# Antibody Fv design against a Lacticaseibacillus PTS sugar transporter subunit IIA

Target sequence: MEIRPDQIKLDFDVESYRDALGQLCADFRKQGLVDAEYYEEILSREKRYPTGFKFPSVGVAIPHTDYNPYKRRGIMVARLKAPVLVRRIDVPSEEIPVSFILLTLPDGGHAQLDFLMNMISVFKNESKVKVLETTKNTELMADILNGR

Starting Fv, with heavy (HC) and light (LC) chains each numbered sequentially: VH: EVQLQESGPSLVKPSQTLSLTCSVTGDSISSDDLSWIRKFPGNKLEYMGYIWDKDHTNYHPSLKSRISITRDTSKNQHYLQLSSVTTEDTATYYCANDGDVYWGEGTLVTVSA VL: DIVLTQSPATLSVTPGDSVSLSCRASQSVSIGLHWYQQKSHESPRLLIKYILFLMSGIPSRFSGSGSGTDFTLSINSVETEDFGMYFCQQASYRYPTFGGGTKLEIK

Predicted starting complex, target first:
């Protein structure tokens, strides 16, 4: 999966993780990629299987669901204006501050795993994260997130 | 630290209802999410079902007519009821929460005449 | 239901050996494949989520790989505390299921 600059939101202003998911899912719905049930599927999945990743210098949420009613591809990357609390994937009794949300529509296979591996590699790199947190150049952000 | 503990009878007669309680203690953010899993003799695991977001349940299809998972959030307790048991229901019963990350110690239930 | 077939059923090794445990799904489970360990007289313990993500506190000698329908749990240099049962689990938005398990035992 390739991330395009038009899939990146800068300074995304939200009150909570729930609010962030609601706005991102609504955006997917506006694009005709999902139906009204998608938000509830994402929210229900995150309640049971939280996806807060704690990296050395940043928290990242990677919410996902197998629910893809129209079989569409979709990616949205949101850099939050202020961090929100998300339950930690490997210690779900803890919450961590998250500054990036990476929302994808499932493809059911290798590309989804490769995306996860690429994102883990990018966000482990503190120098790349410093650029991702500060730049307003979405072409540069897309290049970094794509592993270039 | 999240702690789970199963409790209930260790012996149940065939045709009776097996009733177990799972008590959750410690700092769990998601108090509504709880699963019941059992291990049969021979080390086979079966996911029996789970409850989430208060009223929503998902049960193993083969158990749907016999199983009920409920909760009392004021006590941080969840309950398993399995009706019309047979000797094939003999197993160690576990509760788990937070997407099956935290598990109880398990309780052996024997179904015998 | 998604059937998960684990092989071998039993694996006998000497401490220090490196091993691979197989899990094959009857259909694609995307990234929703997880690994559990269960030692004698203990509860199952989640080792790996999403094929490859090592849970907090799990030794780095454990690793996961695979995709689609074929998945592998690897243990580099088995230690005496590693003997026990290993289960794969699929946990998609459908009903979760477990594999039949692999017993790792001392030779």
């Amino acid at each position: 999966m390739e991330i395009r600059p038009d899939q990146i939101k800068l300074d995304f202003d939200v009150e909570s993780y729930r609010d962030a998911l609601g706005q991102l899912c609504a955006d997917f719905r506006k694009q005709g990629l999902v139906d009204a049930e998608y938000y509830e599927e994402i929210l229900s999945r995150e309640k049971r299987y939280p996806t807060g990743f704690k990296f050395p210098s940043v928290g990242v949420a990677i919410p996902h669901t197998d629910y893809n009613p129209y079989k569409r591809r979709g990616i949205m990357v949101a850099r939050l204006k202020a961090p929100v609390l998300v339950r930690r994937i490997d210690v779900p009794s803890e919450e961590i501050p998250v500054s990036f949300i990476l929302l994808t529509l499932p493809d059911g296979g290798h590309a989804q795993l490769d995306f996860l591996m690429n994102m883990i590699s990018v966000f482990k790199n503190e120098s790349k994260v410093k650029v991702l947190e500060t730049t307003k150049n979405t072409e540069l952000m897309a290049d970094i997130l794509n592993g270039r | 630290e999240v702690q789970l503990q199963e409790s209930g009878p260790s012996l149940v007669k065939p045709s009776q209802t097996l009733s177990l309680t799972c008590s959750v203690t410690g700092d769990s953010i998601s108090s509504d999410d709880l699963s019941w899993i059992r291990k049969f003799p021979g080390n086979k695991l079966e996911y029996m079902g789970y409850i989430w977001d208060k009223d929503h349940t998902n049960y193993h299809p083969s158990l749907k007519s016999r199983i009920s998972i409920t909760r009392d959030t004021s006590k941080n307790q969840h309950y398993l009821q399995l009706s019309s048991v047979t000797t094939e229901d003999t197993a160690t019963y576990y509760c788990a929460n937070d997407g099956d990350v935290y598990w109880g110690e398990g309780t052996l239930v024997t179904v015998s005449a | 239901d998604i059937v998960l077939t684990q092989s071998p059923a039993t694996l006998s090794v000497t401490p220090g050996d490196s091993v691979s445990l197989s899990c094959r799904a009857s259909q694609s489970v995307s990234i929703g494949l997880h690994w559990y360990q269960q030692k004698s007289h203990e509860s199952p313990r989640l080792l790996i989520k999403y094929i490859l993500f090592l849970m907090s506190g799990i030794p780095s000698r454990f690793s996961g790989s695979g995709s689609g329908t074929d998945f592998t749990l690897s243990i580099n240099s088995v230690e005496t505390e590693d003997f026990g049962m290993y289960f794969c689990q699929q946990a998609s938005y459908r009903y979760p299921t477990f594999g039949g398990g692999t017993k790792l035992e001392i030779k």

All structures and outcomes here are computed predictions, and none is measured in a laboratory.

## 1. HC Tyr50Ser

HC Tyr50, in CDR-H2, lies against Arg48 on a target helix. Can a small serine replace it?

Result: A large predicted loss. The mutant has no reliable pose, probably because serine lacks the broad ring that supports the arginine.

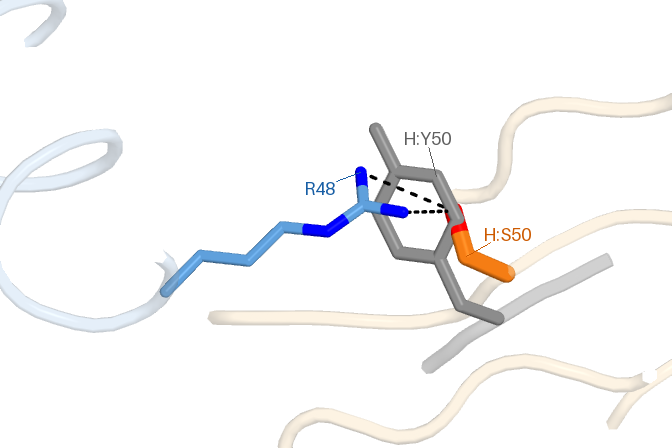
HC Tyr50Ser by target Arg48, with the old side chain gray, the new one orange and target residues blue. Only one of the repeated predictions is pictured each time, with dashes for its possible hydrogen bonds; the text follows the consensus of the predictions, so the two can differ.

## 2. HC Asp33Val/LC Phe53Ile

HC Asp33, in CDR-H1, forms a salt bridge with target Arg48. LC Phe53, in CDR-L2, contacts target Phe53, Ile89 and Asp90. How do two branched hydrophobic residues fare?

Result: The modelled interaction gets weaker. HC Val33 rests against target Lys47 and Arg48 without pairing charges, and LC Ile53 only grazes target Phe53 and Ile120. HC Asp53 also loses its salt bridge to target Lys47. Lost charge pairing is a plausible cause, though neither substitution is isolated.

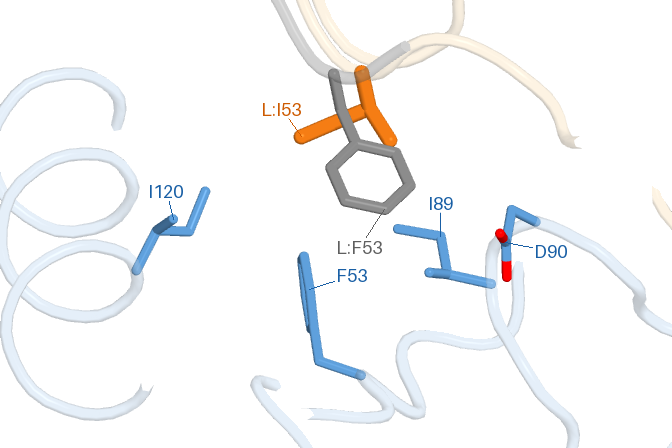
LC Phe53Ile with target Phe53, Ile89, Asp90 and Ile120.

## 3. HC Ser30Asp

HC Ser30, in CDR-H1, just brushes target Arg87. What does a negative charge do here?

Result: The mutant is a poorer predicted binder. HC Asp30 forms a salt bridge with target Arg87 and contacts target Lys47, so the contacts do not explain the loss.

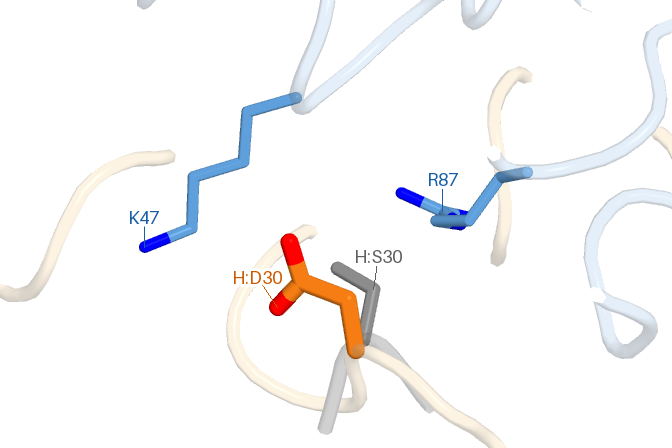
HC Ser30Asp with target Lys47 and Arg87.

## 4. HC Gly99Trp/LC Ala91Glu

HC Gly99, in CDR-H3, makes a backbone-to-backbone hydrogen bond with target Arg48. The backbone of LC Ala91, in CDR-L3, hydrogen-bonds to target Arg45. What happens with larger side chains?

Result: The modelled interaction gets much weaker, and no dependable pose emerges. Either substitution could crowd a spot where the backbone approaches the target closely.

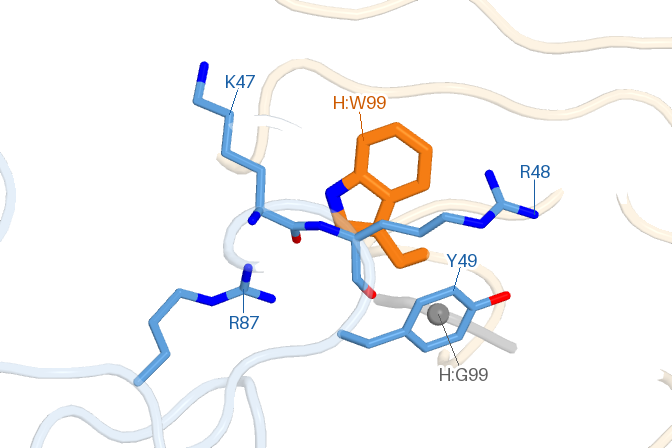
HC Gly99Trp with target Lys47, Arg48, Tyr49 and Arg87.

## 5. HC Tyr102Phe/LC Phe53Tyr

HC Tyr102, in CDR-H3, sits against Pro92 and Ser93 in a target loop and hydrogen-bonds to that serine. LC Phe53 meets target Phe53, Ile89 and Asp90. What if one ring loses a hydroxyl and the other gains one?

Result: This is a much poorer predicted binder, with no trustworthy pose. The cause may be a missing hydrogen bond, a polar group among hydrophobic neighbors, or both.

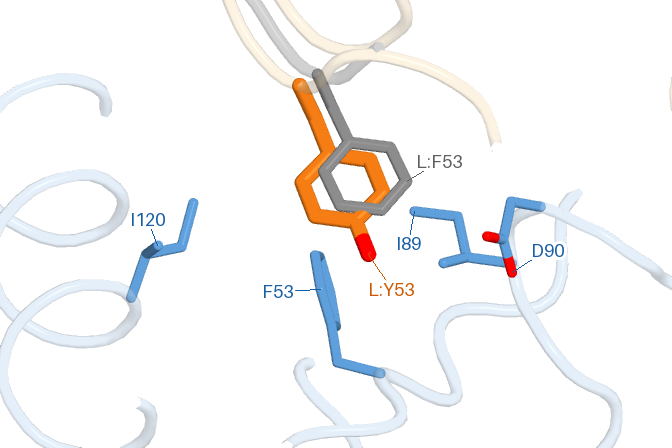
LC Phe53Tyr with target Phe53, Ile89, Asp90 and Ile120.

## 6. HC Tyr102Leu

Can leucine stand in for HC Tyr102 against target Pro92 and Ser93?

Result: The predicted loss is large, and the model cannot place the Fv reliably. Leucine has neither a flat ring to lay on the proline nor a hydroxyl, so hydrophobicity alone seems insufficient.

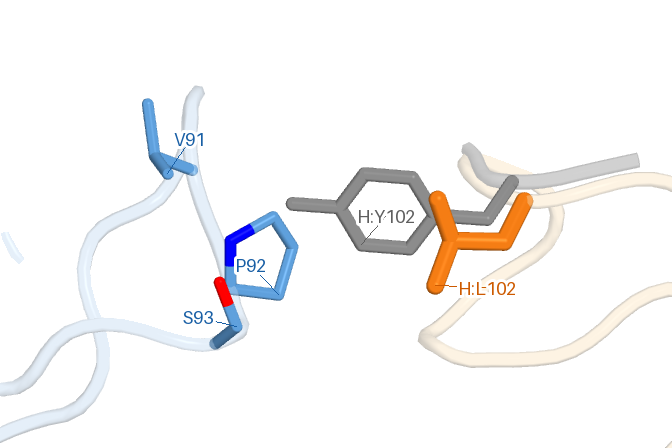
HC Tyr102Leu with target Val91, Pro92 and Ser93.

## 7. LC Tyr93Asp

LC Tyr93, in CDR-L3, makes only glancing contact with target Asp66 and Tyr67. How does aspartate compare?

Result: Predicted binding is essentially unchanged, and the parent stays. LC Asp93 skims target Asp66, while LC Ser30 loses its hydrogen bond to target Gln112. This peripheral position probably contributes little.

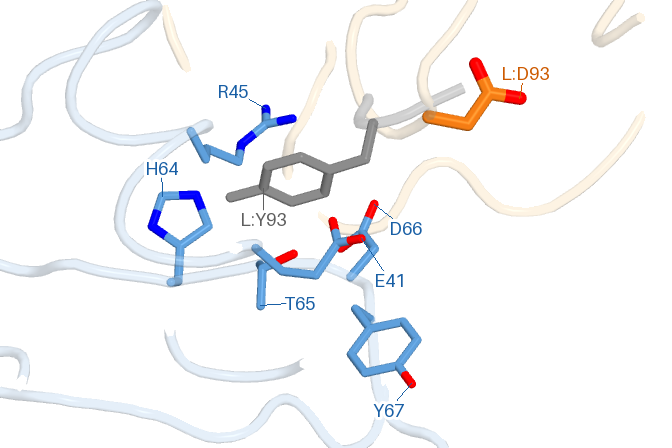
LC Tyr93Asp with target Glu41, Arg45, His64, Thr65, Asp66 and Tyr67.

## 8. LC Ala91Tyr

LC Ala91 reaches target Arg45 through a backbone hydrogen bond. What does an aromatic side chain do there?

Result: A predicted loss. LC Tyr91 leans on target Arg45 and Tyr49, and LC Tyr93 gains contacts with target Glu41 and Asp66, but the original hydrogen bond disappears. Together with mutant 4, this suggests that a small residue fits best.

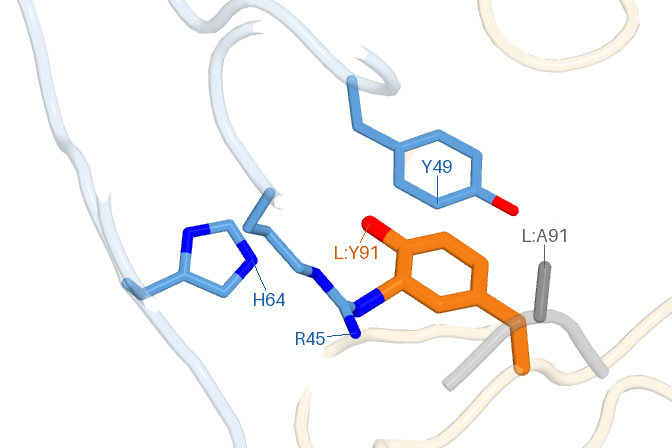
LC Ala91Tyr with target Arg45, Tyr49 and His64.

## 9. HC Ser30Gly/HC Tyr50Asn

HC Ser30 lightly touches target Arg87, and HC Tyr50 supports target Arg48. How do glycine and asparagine perform?

Result: The modelled interaction gets far weaker, although both new residues keep the same partners. The substitutions are not separated, but mutant 1 makes the missing ring the likelier cause.

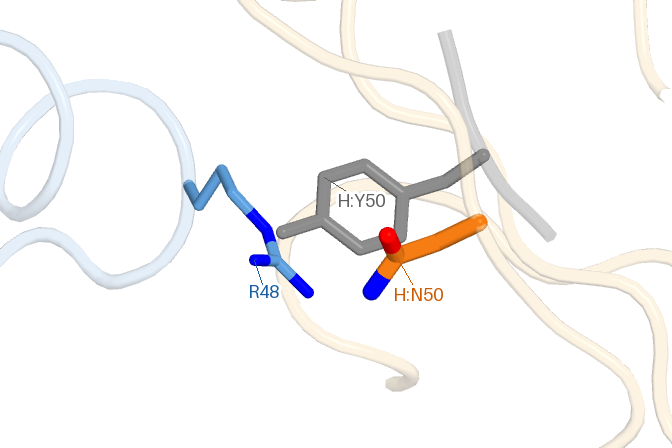
HC Tyr50Asn with target Arg48.

## 10. HC Ser35Gln

HC Ser35, in CDR-H1, hydrogen-bonds to target Arg48. Can a longer polar side chain fill this role?

Result: The mutant is a poorer predicted binder. HC Gln35 touches target Arg48 without the hydrogen bond. The salt bridges from HC Asp33 to target Arg48 and from HC Asp53 to target Lys47 both break, despite new contacts elsewhere. The extra length probably disturbs the arginine's pocket.

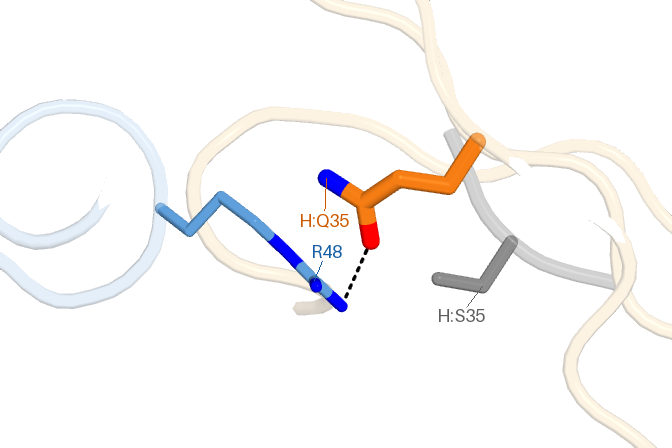
HC Ser35Gln with target Arg48.

## 11. HC Tyr102Trp

HC Tyr102 offers a ring and a hydroxyl to the target's Pro92–Ser93 loop. What about tryptophan's larger ring system?

Result: A large predicted loss follows. HC Trp102 makes no consistent target contact, and the light chain's contacts shift, with LC Phe53 leaving target Asp90 and reaching target Leu116. Taken with mutants 5 and 6, this suggests that the site needs tyrosine's particular shape and hydroxyl.

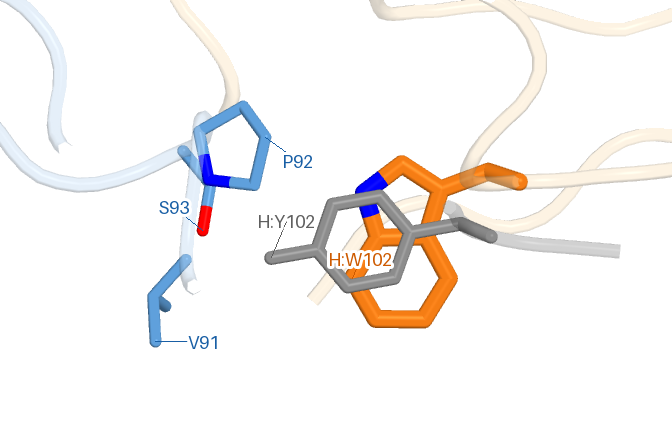
HC Tyr102Trp with target Val91, Pro92 and Ser93.

## 12. HC Tyr50Phe/LC Ser92Val

HC Tyr50 lies against target Arg48, while LC Ser92, in CDR-L3, grazes target Arg45 and Asp66. What follows when both lose their hydroxyls?

Result: This mutant is a better predicted binder and becomes the parent. HC Phe50 still supports target Arg48, and LC Val92 only brushes target Asp66. Neither substitution can be credited alone, but the ring at HC position 50 appears to work without a hydroxyl, plausibly through a cation–π interaction.

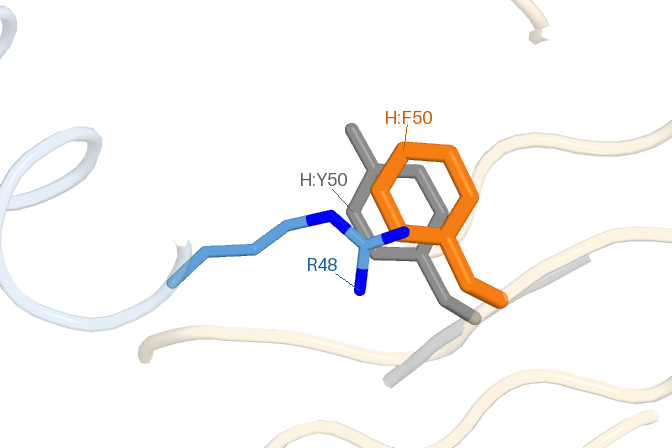
HC Tyr50Phe with target Arg48.

## 13. LC Lys49Asp

LC Lys49, a framework residue, has only marginal contact with target Tyr49 and Ile89. What does reversing its charge do in the new parent?

Result: The modelled interaction gets much weaker, leaving no reliable pose. The sparse contacts do not account for this. The lysine may help position neighboring CDR-L2, or aspartate may be repelled by the target's acidic residues.

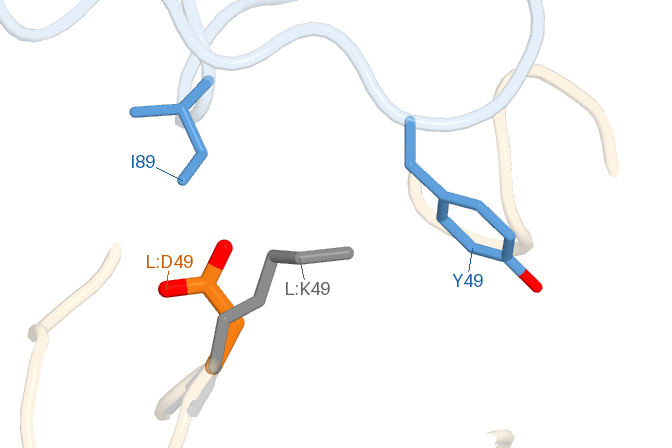
LC Lys49Asp laid onto the earlier design's pose, with target Tyr49 and Ile89.

## 14. LC Phe53Ile

LC Phe53 contacts target Phe53, Ile89 and Asp90. How does isoleucine fare as a single substitution in the current parent?

Result: A predicted gain, so the substitution is kept. LC Ile53 retains only the contact with target Phe53, and LC Ser56 loses a backbone hydrogen bond to target Asp90. The contacts do not explain the gain, though a compact side chain may fit more comfortably. The loss in mutant 2 now points toward HC Asp33Val, bearing in mind that the parents differ.

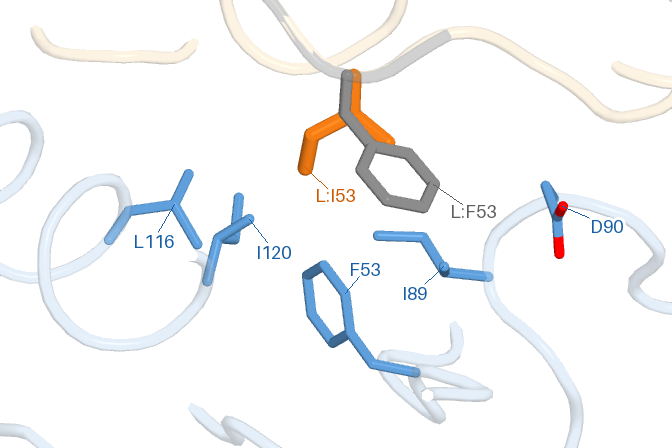
LC Phe53Ile with target Phe53, Ile89, Asp90, Leu116 and Ile120.

## The best design and what the target favors

The best design carries HC Tyr50Phe/LC Ser92Val/LC Phe53Ile. It is a far better predicted binder than the starting Fv, with a confidently modelled interface.

Final sequence: VH: EVQLQESGPSLVKPSQTLSLTCSVTGDSISSDDLSWIRKFPGNKLEYMGFIWDKDHTNYHPSLKSRISITRDTSKNQHYLQLSSVTTEDTATYYCANDGDVYWGEGTLVTVSA VL: DIVLTQSPATLSVTPGDSVSLSCRASQSVSIGLHWYQQKSHESPRLLIKYILILMSGIPSRFSGSGSGTDFTLSINSVETEDFGMYFCQQAVYRYPTFGGGTKLEIK

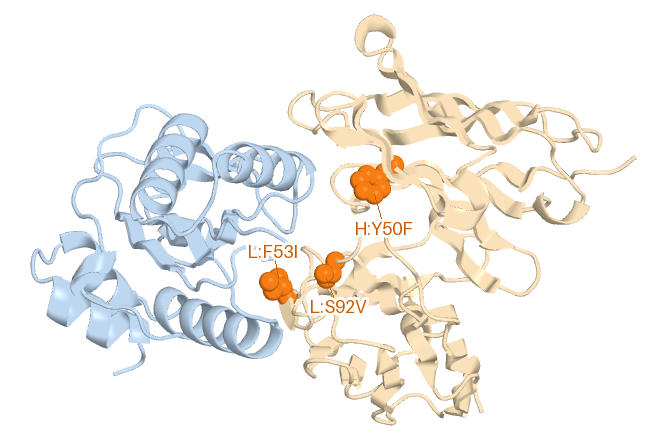
The final complex, with the target pale blue, the binder pale orange and side chains that differ from the start as orange spheres.

The predictions favor a close-fitting pocket around target Arg48: an aromatic ring at HC position 50, a negative charge at HC Asp33, hydrogen bonds from HC Ser35 and HC Tyr47, and backbone contact from HC Gly99. They also favor HC Tyr102 against target Pro92 and Ser93.

In the final model, HC Asp53, Lys54 and Asp98 pair with target Lys47, Glu40 and Arg87, respectively. Hydrophobic LC Ile31, Ile51 and Leu52 cover the target helix bearing Leu113 and Met117, and LC Ile53 meets target Phe53.

The predictions disfavor small polar residues at HC position 50, replacing HC Tyr102, enlarging HC Ser35 or LC Ala91, and placing aspartate at HC position 30 or LC position 49. They favor preserving the existing fit, since an added salt bridge or extra packing can still accompany weaker modelled binding.